# Side-chain changes in a minibinder against thymidylate kinase

The target was thymidylate kinase from Bifidobacteriaceae.

Target sequence: MSPGSAGDMGSLGRQPAQPEYPGYFISFEGVDGVGKSTQVRRLERYLGSAGYDVLVTREPGGTAIGEQIRGILLHGEDESPRTEALLYAASRAQHVAQKIRPALDDGCMVISDRYIDSSLAYQAGGRKLALEDVRSINAWATGDLWPVRTYLLDMSFEDSKKRLSGEPDRLESSGSGFFERTRRAFLSLAEDEPDRFMVVDASMPADIVWEVIQADIDALLGGSVTGKNALKGDAQVETGRDGAGR

Starting binder sequence: MARYFSPEALRADPELRRYKYGYGAGRNILVVPAELADRIDEDLRALYPRSRRRRRSDGSVVVQYTFA

Folding the sequences together gives this model.
Amino acid sequence: MSPGSAGDMGSLGRQPAQPEYPGYFISFEGVDGVGKSTQVRRLERYLGSAGYDVLVTREPGGTAIGEQIRGILLHGEDESPRTEALLYAASRAQHVAQKIRPALDDGCMVISDRYIDSSLAYQAGGRKLALEDVRSINAWATGDLWPVRTYLLDMSFEDSKKRLSGEPDRLESSGSGFFERTRRAFLSLAEDEPDRFMVVDASMPADIVWEVIQADIDALLGGSVTGKNALKGDAQVETGRDGAGR
Amino acid sequence: MARYFSPEALRADPELRRYKYGYGAGRNILVVPAELADRIDEDLRALYPRSRRRRRSDGSVVVQYTFA
């Protein structure tokens, strides 16, 4: 694939001429304590009831090798920021090769709790590594595989403290400065890719956060609640319909 | 009227600012009481013809509109 053959992509390192996958790749992003796992489970149930084959997974981890790497990241000594970024990318490389890409090729809905954006926000934003370095290692690690939609659950540090119980994990224990840099980095990523990101104010009750996510996923899928054939039963896509259509 | 429905306008509006919203993909998504949804409906449809509404079982309304 050559640069520029796919028009103006805004990223010179991407090779967009590759065919799109038949499944849907959806990621959830945000700092801990924003309710990602609750919304992931709700989306899984919703899409499953609509007839989609759904794979829910998470990073770091999701494979045998990835779970070992997760153990090092969560329970090991403090590693350098570069080492940390490389370990996340290594877990992600195996995850994509073994689990995410095969499922997408089979037409599945893949929902990942964290993906490349977590590395960009935490390691580049939070740990202050150069953004292009973190982006480059993850583009290589994943073959430049990206979600079609990323739900960024956004919350202030003060509201996240009210939700977290017990001790924060190692990433969150780095203090309010780290949290705010990471949060701002997530929001900056969303500004750079407004078509991929849906930013959701996660400070409100889980049911309301879900309604925002449901409205968007319905729009992404063309208003389908019964899978790929929903348009057959919904002739009017512009008014009065569940979900959205364009 | 368009300012009612941008993220900045929603945050500045003394009534609307307390309701949840999402933004992205050229859309804003609000969850508001039915009475409020009805009051803004004419303005929303005039400004954003592709707007959509869905009533929840508790009577609140999910309003989604495309502004791009």
């Amino acid at each position: 694939m050559s640069p520029g053959s796919a028009g103006d992509m805004g990223s010179l390192g991407r090779q967009p001429a590759q065919p799109e996958y038949p499944g849907y790749f959806i990621s959830f992003e945000g700092v801990d304590g924003v309710g990602k796992s609750t919304q992931v489970r709700r989306l899984e149930r919703y899409l499953g009831s609509a007839g989609y084959d759904v794979l829910v997974t998470r990073e770091p981890g999701g494979t045998a090798i990835g779970e070992q790497i997760r153990g090092i990241l969560l329970h090991g000594e403090d590693e350098s920021p570069r080492t940390e970024a490389l370990l996340y990318a290594a877990s992600r490389a195996q995850h994509v090769a073994q689990k995410i890409r095969p499922a997408l090729d089979d037409g599945c809905m893949v929902i990942s709790d964290r993906y490349i954006d977590s590395s960009l926000a935490y390691q580049a934003g939070g740990r202050k590594l150069a953004l292009e370095d973190v982006r480059s290692i993850n583009a290589w690690a994943t073959g430049d595989l990206w979600p079609v939609r990323t739900y960024l659950l956004d919350m202030s540090f003060e509201d996240s403290k009210k939700r977290l119980s017990g001790e924060p994990d190692r990433l969150e224990s780095s203090g309010s400065g780290f949290f705010e840099r990471t949060r701002r980095a997530f929001l900056s990523l969303a500004e750079d890719e407004p078509d991929r990101f849906m930013v959701v104010d996660a400070s409100m009750p889980a049911d309301i956060v879900w309604e925002v996510i449901q409205a968007d996923i319905d729009a992404l899928l063309g208003g389908s609640v019964t899978g790929k054939n929903a348009l057959k039963g919904d002739a009017q896509v512009e008014t009065g319909r569940d979900g959205a259509g364009r | 009227m368009a300012r009612y429905f941008s993220p900045e306008a929603l945050r500045a509006d003394p009534e609307l600012r307390r309701y949840k919203y999402g933004y992205g993909a050229g859309r804003n998504i609000l969850v508001v009481p039915a009475e409020l949804a009805d009051r803004i409906d004419e303005d929303l449809r005039a400004l954003y013809p592709r707007s959509r509404r869905r009533r929840r079982s508790d009577g609140s309304v999910v309003v989604q509109y495309t502004f791009a």

All structures and effects on binding were computed, not measured.

## The second and third strands and the target helix

The first variant changed R to G at position 27 and I to V at position 29 of the starting binder, the initial reference. Binder R27 had formed a salt bridge with target D216 near the like-charged R149, while I29 had packed against target M198, V212, A215 and D216. The variant was predicted to bind less well than the reference. No reliable pose emerged, but the shorter side chains plausibly gave up both charge pairing and packing.

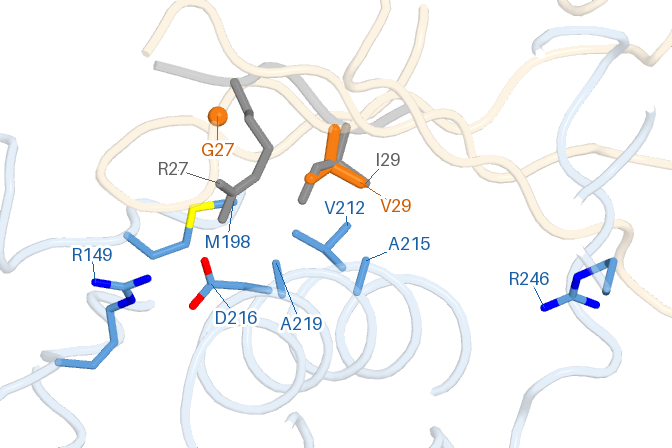
R to G at position 27 and I to V at position 29, with old side chains gray, new ones orange, and target residues including M198, V212 and D216 blue. The close-ups each come from a single predicted structure, whose polar contacts are dashed; some don't hold up in repeat predictions, and the text doesn't count them.

The next variant paired R to G at position 27 with R to S at position 56. These arginines had formed salt bridges with target D216 and E211, respectively. The predicted result was a far poorer binder than the reference. Its placement was uncertain, and the loss could not be assigned to either change alone.

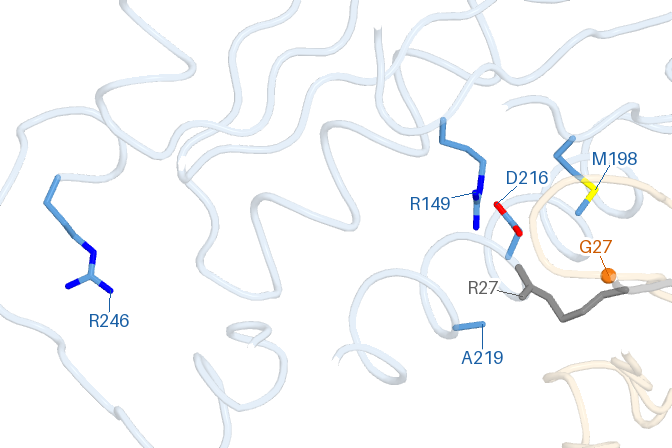
R to G at position 27, with target R149, M198 and D216.

## The first strand and its neighbors

Y was changed to A at position 21, where the tyrosine had only grazed target V199, V200, D201 and V212. In the prediction this helped binding, and the variant became the reference. The pose shifted: A21 made a backbone-to-backbone hydrogen bond with target D201 and packed against M204, while binder K20 lost its salt bridge to D201 and its packing on both residues. Removing the bulky ring probably let the binder's strand pair more fully with the target's.

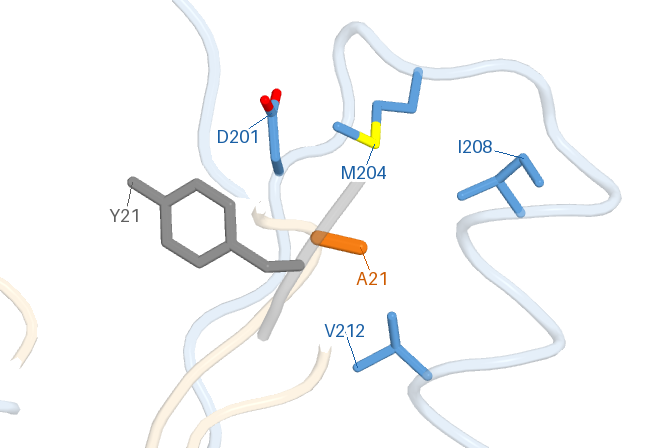
Y to A at position 21, with target D201, M204, I208 and V212.

Further along that strand, G was changed to L at position 24, which had made slight contact with target P194, F197 and M198. The computed effect was to weaken binding greatly. No dependable pose was obtained; leucine may have been too large to fit beside the paired strands.

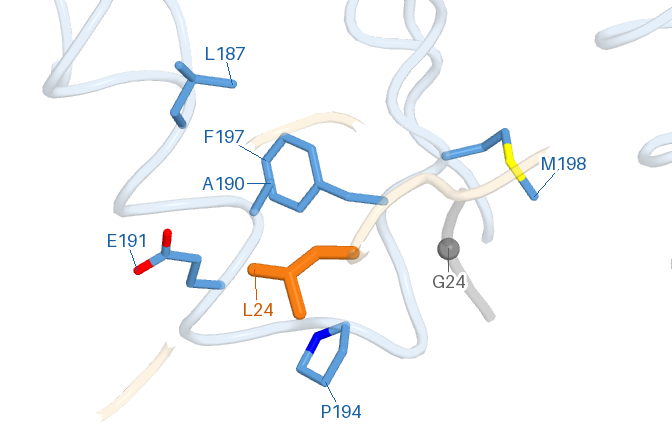
G to L at position 24, overlaid on the earlier pose, with target P194, F197 and M198.

Another variant combined G to S at position 24 with A to G at position 25. Next to the lightly touching G24, binder A25 had shared a backbone hydrogen bond with target P194. This binder was expected to hold the target less well than the reference. G25 kept that bond, and S24 hydrogen-bonded to the backbone of target F197 and packed against M198, so the contacts did not explain the decline.

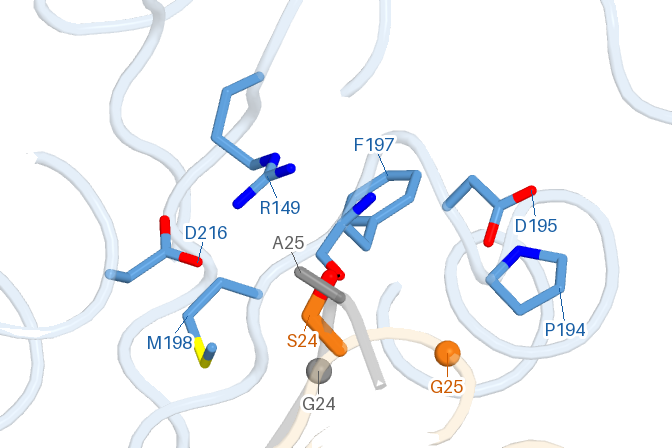
G to S at position 24 and A to G at position 25, with target P194, F197 and M198.

A to E at position 21 was tested with R to Y at position 27. Binder A21 had contacted target D201 and M204, and R27 had paired with D216. The prediction was a much weaker binder than the reference, with no trustworthy pose. Repulsion between the glutamate and target D201, loss of the D216 salt bridge, or both could have been responsible.

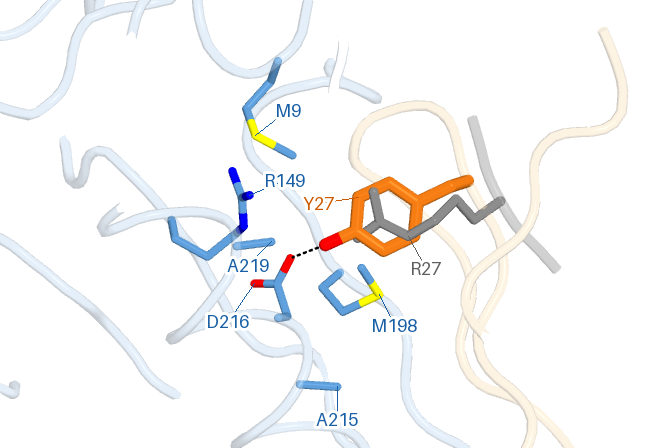
R to Y at position 27, with target R149, M198 and D216.

## The hydrophobic contacts

Y to N at position 23 came with V to A at position 31. Binder Y23 had rested on target V199 and hydrogen-bonded to it backbone to backbone, while V31 had packed against target I208. When modelled, the pair hurt binding severely. The binder could not be placed with confidence, but both changes removed nonpolar surface that probably helped seat its sheet.

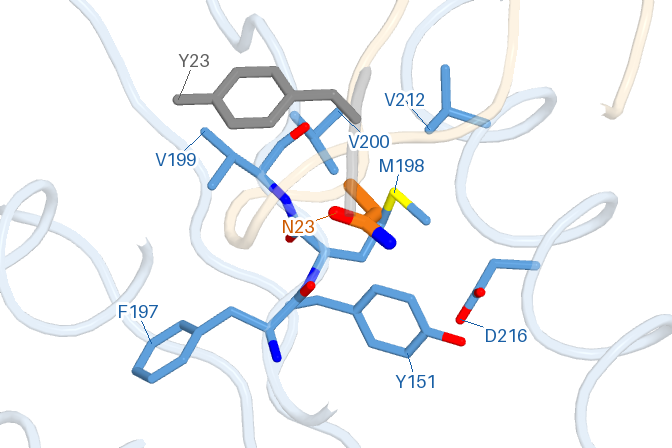
Y to N at position 23, overlaid on the earlier pose, with target M198, V199 and V200.

The following variant changed I to R at position 29 and R to L at position 56. In the reference, I29 lay against target M198 and V212, and R56 formed a salt bridge with E211. Their joint effect was a large predicted weakening. No reliable pose resulted; a charged arginine on a nonpolar patch was a plausible cause, though it was not tested alone.

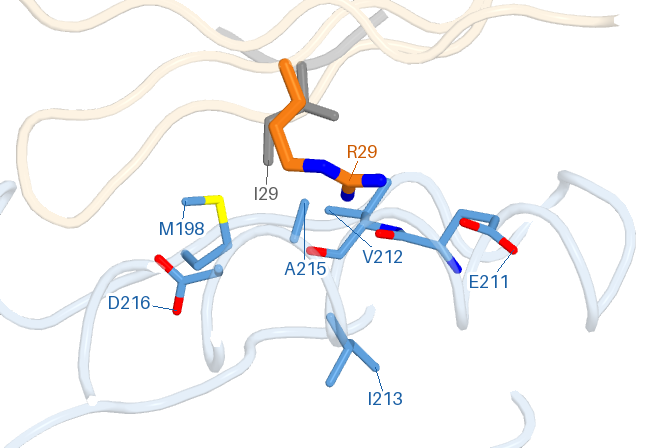
I to R at position 29, overlaid on the earlier pose, with target M198, V212 and D216.

## The loop beside target P194

G was changed to M at position 26, a loop residue that had only brushed target P194. The binder bearing methionine was predicted to bind far worse than the reference. The pose shifted and binder A25 gained packing against P194, but M26 found no lasting partner. The turn may have needed a backbone shape that glycine adopts more readily.

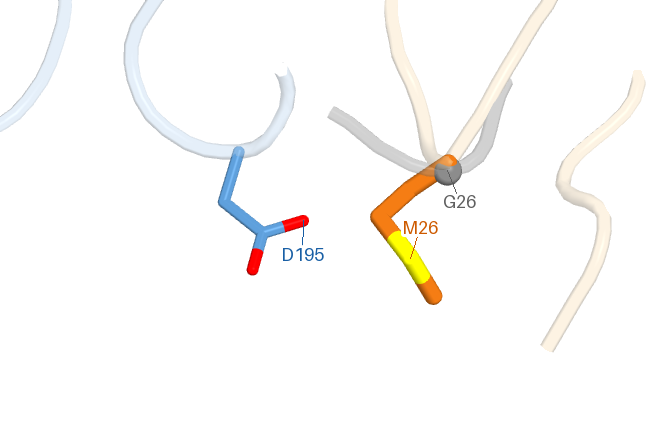
G to M at position 26, with the old binder overlaid on the new pose and target D195 shown.

K to R at position 20 was combined with A to G at position 25. Binder K20 had lightly touched target D201 and M204, and A25 had bonded to the P194 backbone. The variant was computed to be on par with the reference and was not kept. R20 remained marginal and G25 retained the hydrogen bond. This tolerance suggested that the serine at position 24 had caused the decline in the earlier variant containing G25.

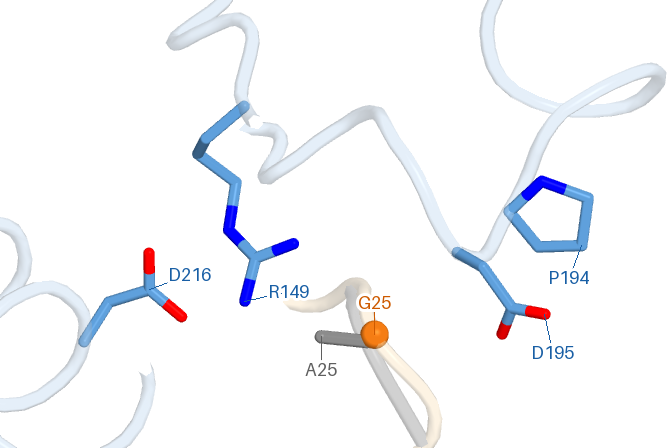
A to G at position 25, with target R149, P194 and D195.

A was then changed to V at position 25, again at the backbone bond to target P194. In the calculation this hurt binding greatly, and no convincing pose was found. The branched side chain may have crowded the target or strained a turn that accommodated alanine and glycine.

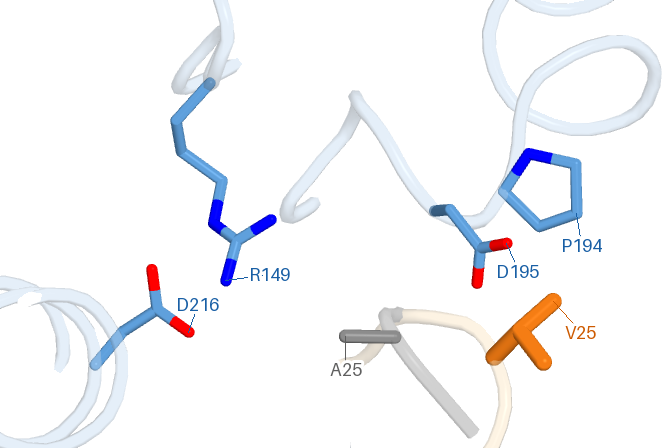
A to V at position 25, with target R149, P194 and D195.

## Around target E211 and outside the contact surface

R to A at position 56 was paired with F to R at position 67. Binder R56 had packed and formed a salt bridge with target E211, whereas F67 had no consistent target contact. The predicted effect was to strengthen binding, and this variant became the reference. A56 still packed against E211, and R67 made no stable contact. The salt bridge thus appeared dispensable here, perhaps because binder R54 also paired with E211, but neither change could be credited alone.

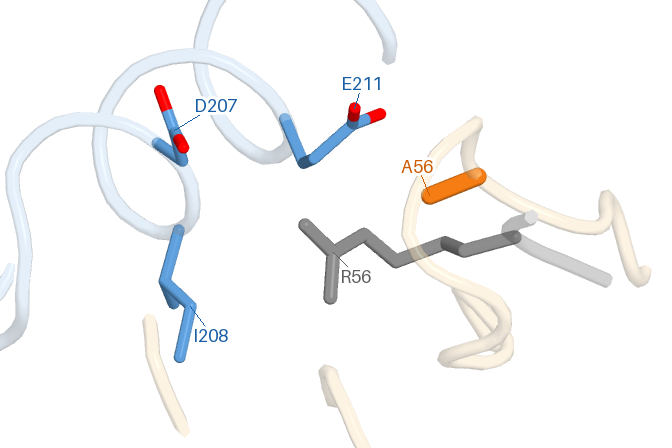
R to A at position 56, with target D207, I208 and E211.

F to E at position 5 and N to D at position 28 altered two binder residues without persistent target contacts. The binder carrying both was predicted to bind better than the reference and replaced it. Neither new residue engaged the target steadily, so the contacts left the gain unexplained. The added negative charge might have suited the arginine-rich binder's own fold.

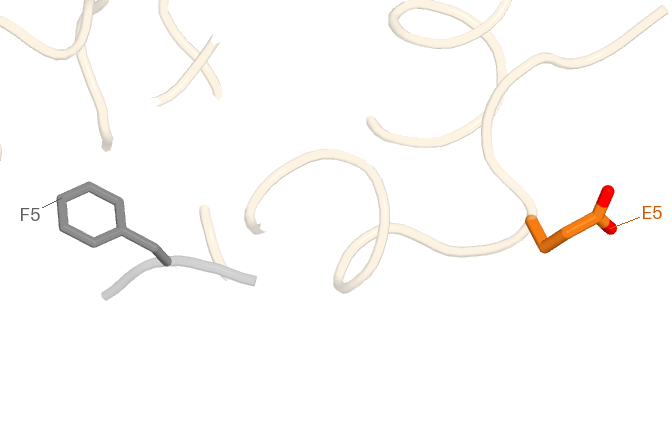
F to E at position 5, with the old binder overlaid on the new pose and no target residue near enough to draw.

V was changed to K at position 62, on the fourth strand, where the valine had packed against target E211. The result was a much poorer predicted binder. In a shifted pose, K62 only grazed target I208, binder I29 lost its packing on M198, and A56 lost its packing on E211. The long, charged lysine apparently unseated the sheet instead of pairing with the glutamate.

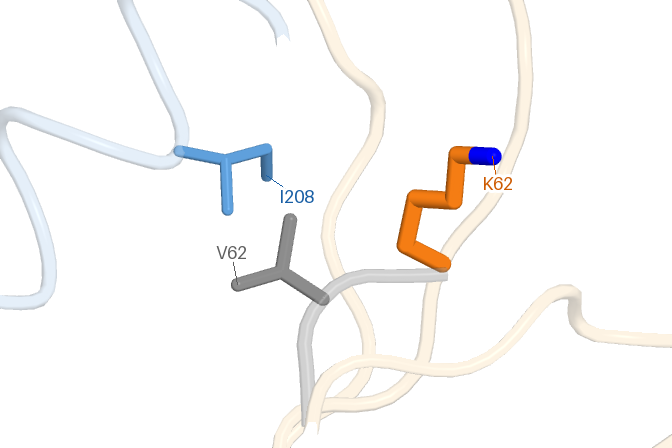
V to K at position 62, with the old binder overlaid on the new pose and target I208 shown.

D was changed to N at position 38, a helical binder residue with no regular target contact. As modelled, this neither helped nor hurt binding, and the reference stood. N38 also lacked a stable contact, consistent with a position of little importance to the interface.

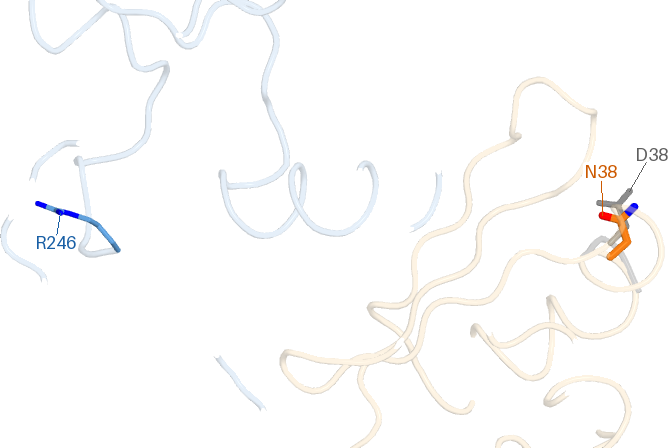
D to N at position 38, with target R246.

## The whole interface

The best design carried F to E at position 5, Y to A at position 21, N to D at position 28, R to A at position 56 and F to R at position 67. It was predicted to bind far better than the start, with a confidently modelled interface.

Final binder sequence: MARYESPEALRADPELRRYKAGYGAGRDILVVPAELADRIDEDLRALYPRSRRRRASDGSVVVQYTRA

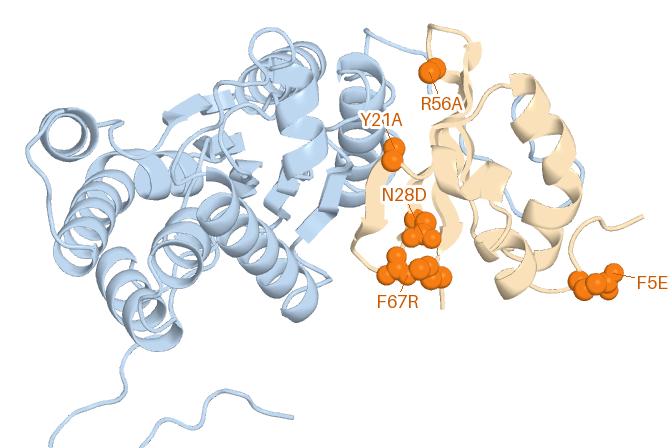
The final complex, with the target pale blue, the binder pale orange and side chains that differ from the start as orange spheres.

The predictions favored a binder that paired its backbone with the target's, through positions 21, 23 and 25 bonding to D201, V199 and P194. Small residues suited this stretch: alanine at 21, glycine at 24 and 26, and alanine or glycine at 25. Larger side chains at those positions consistently accompanied poorer predicted binding.

They also favored nonpolar packing, with binder Y23 on target V199, I29 on M198 and V212, V31 on I208, and V62 against E211. Arginines at 27 and 54 supplied salt bridges to target D216 and E211, while alanine sufficed at 56. The predictions argued against lysine at 62 and, on the evidence of paired changes only, against replacing R27, shrinking the side chains at 23, 29 or 31, or placing arginine at 29.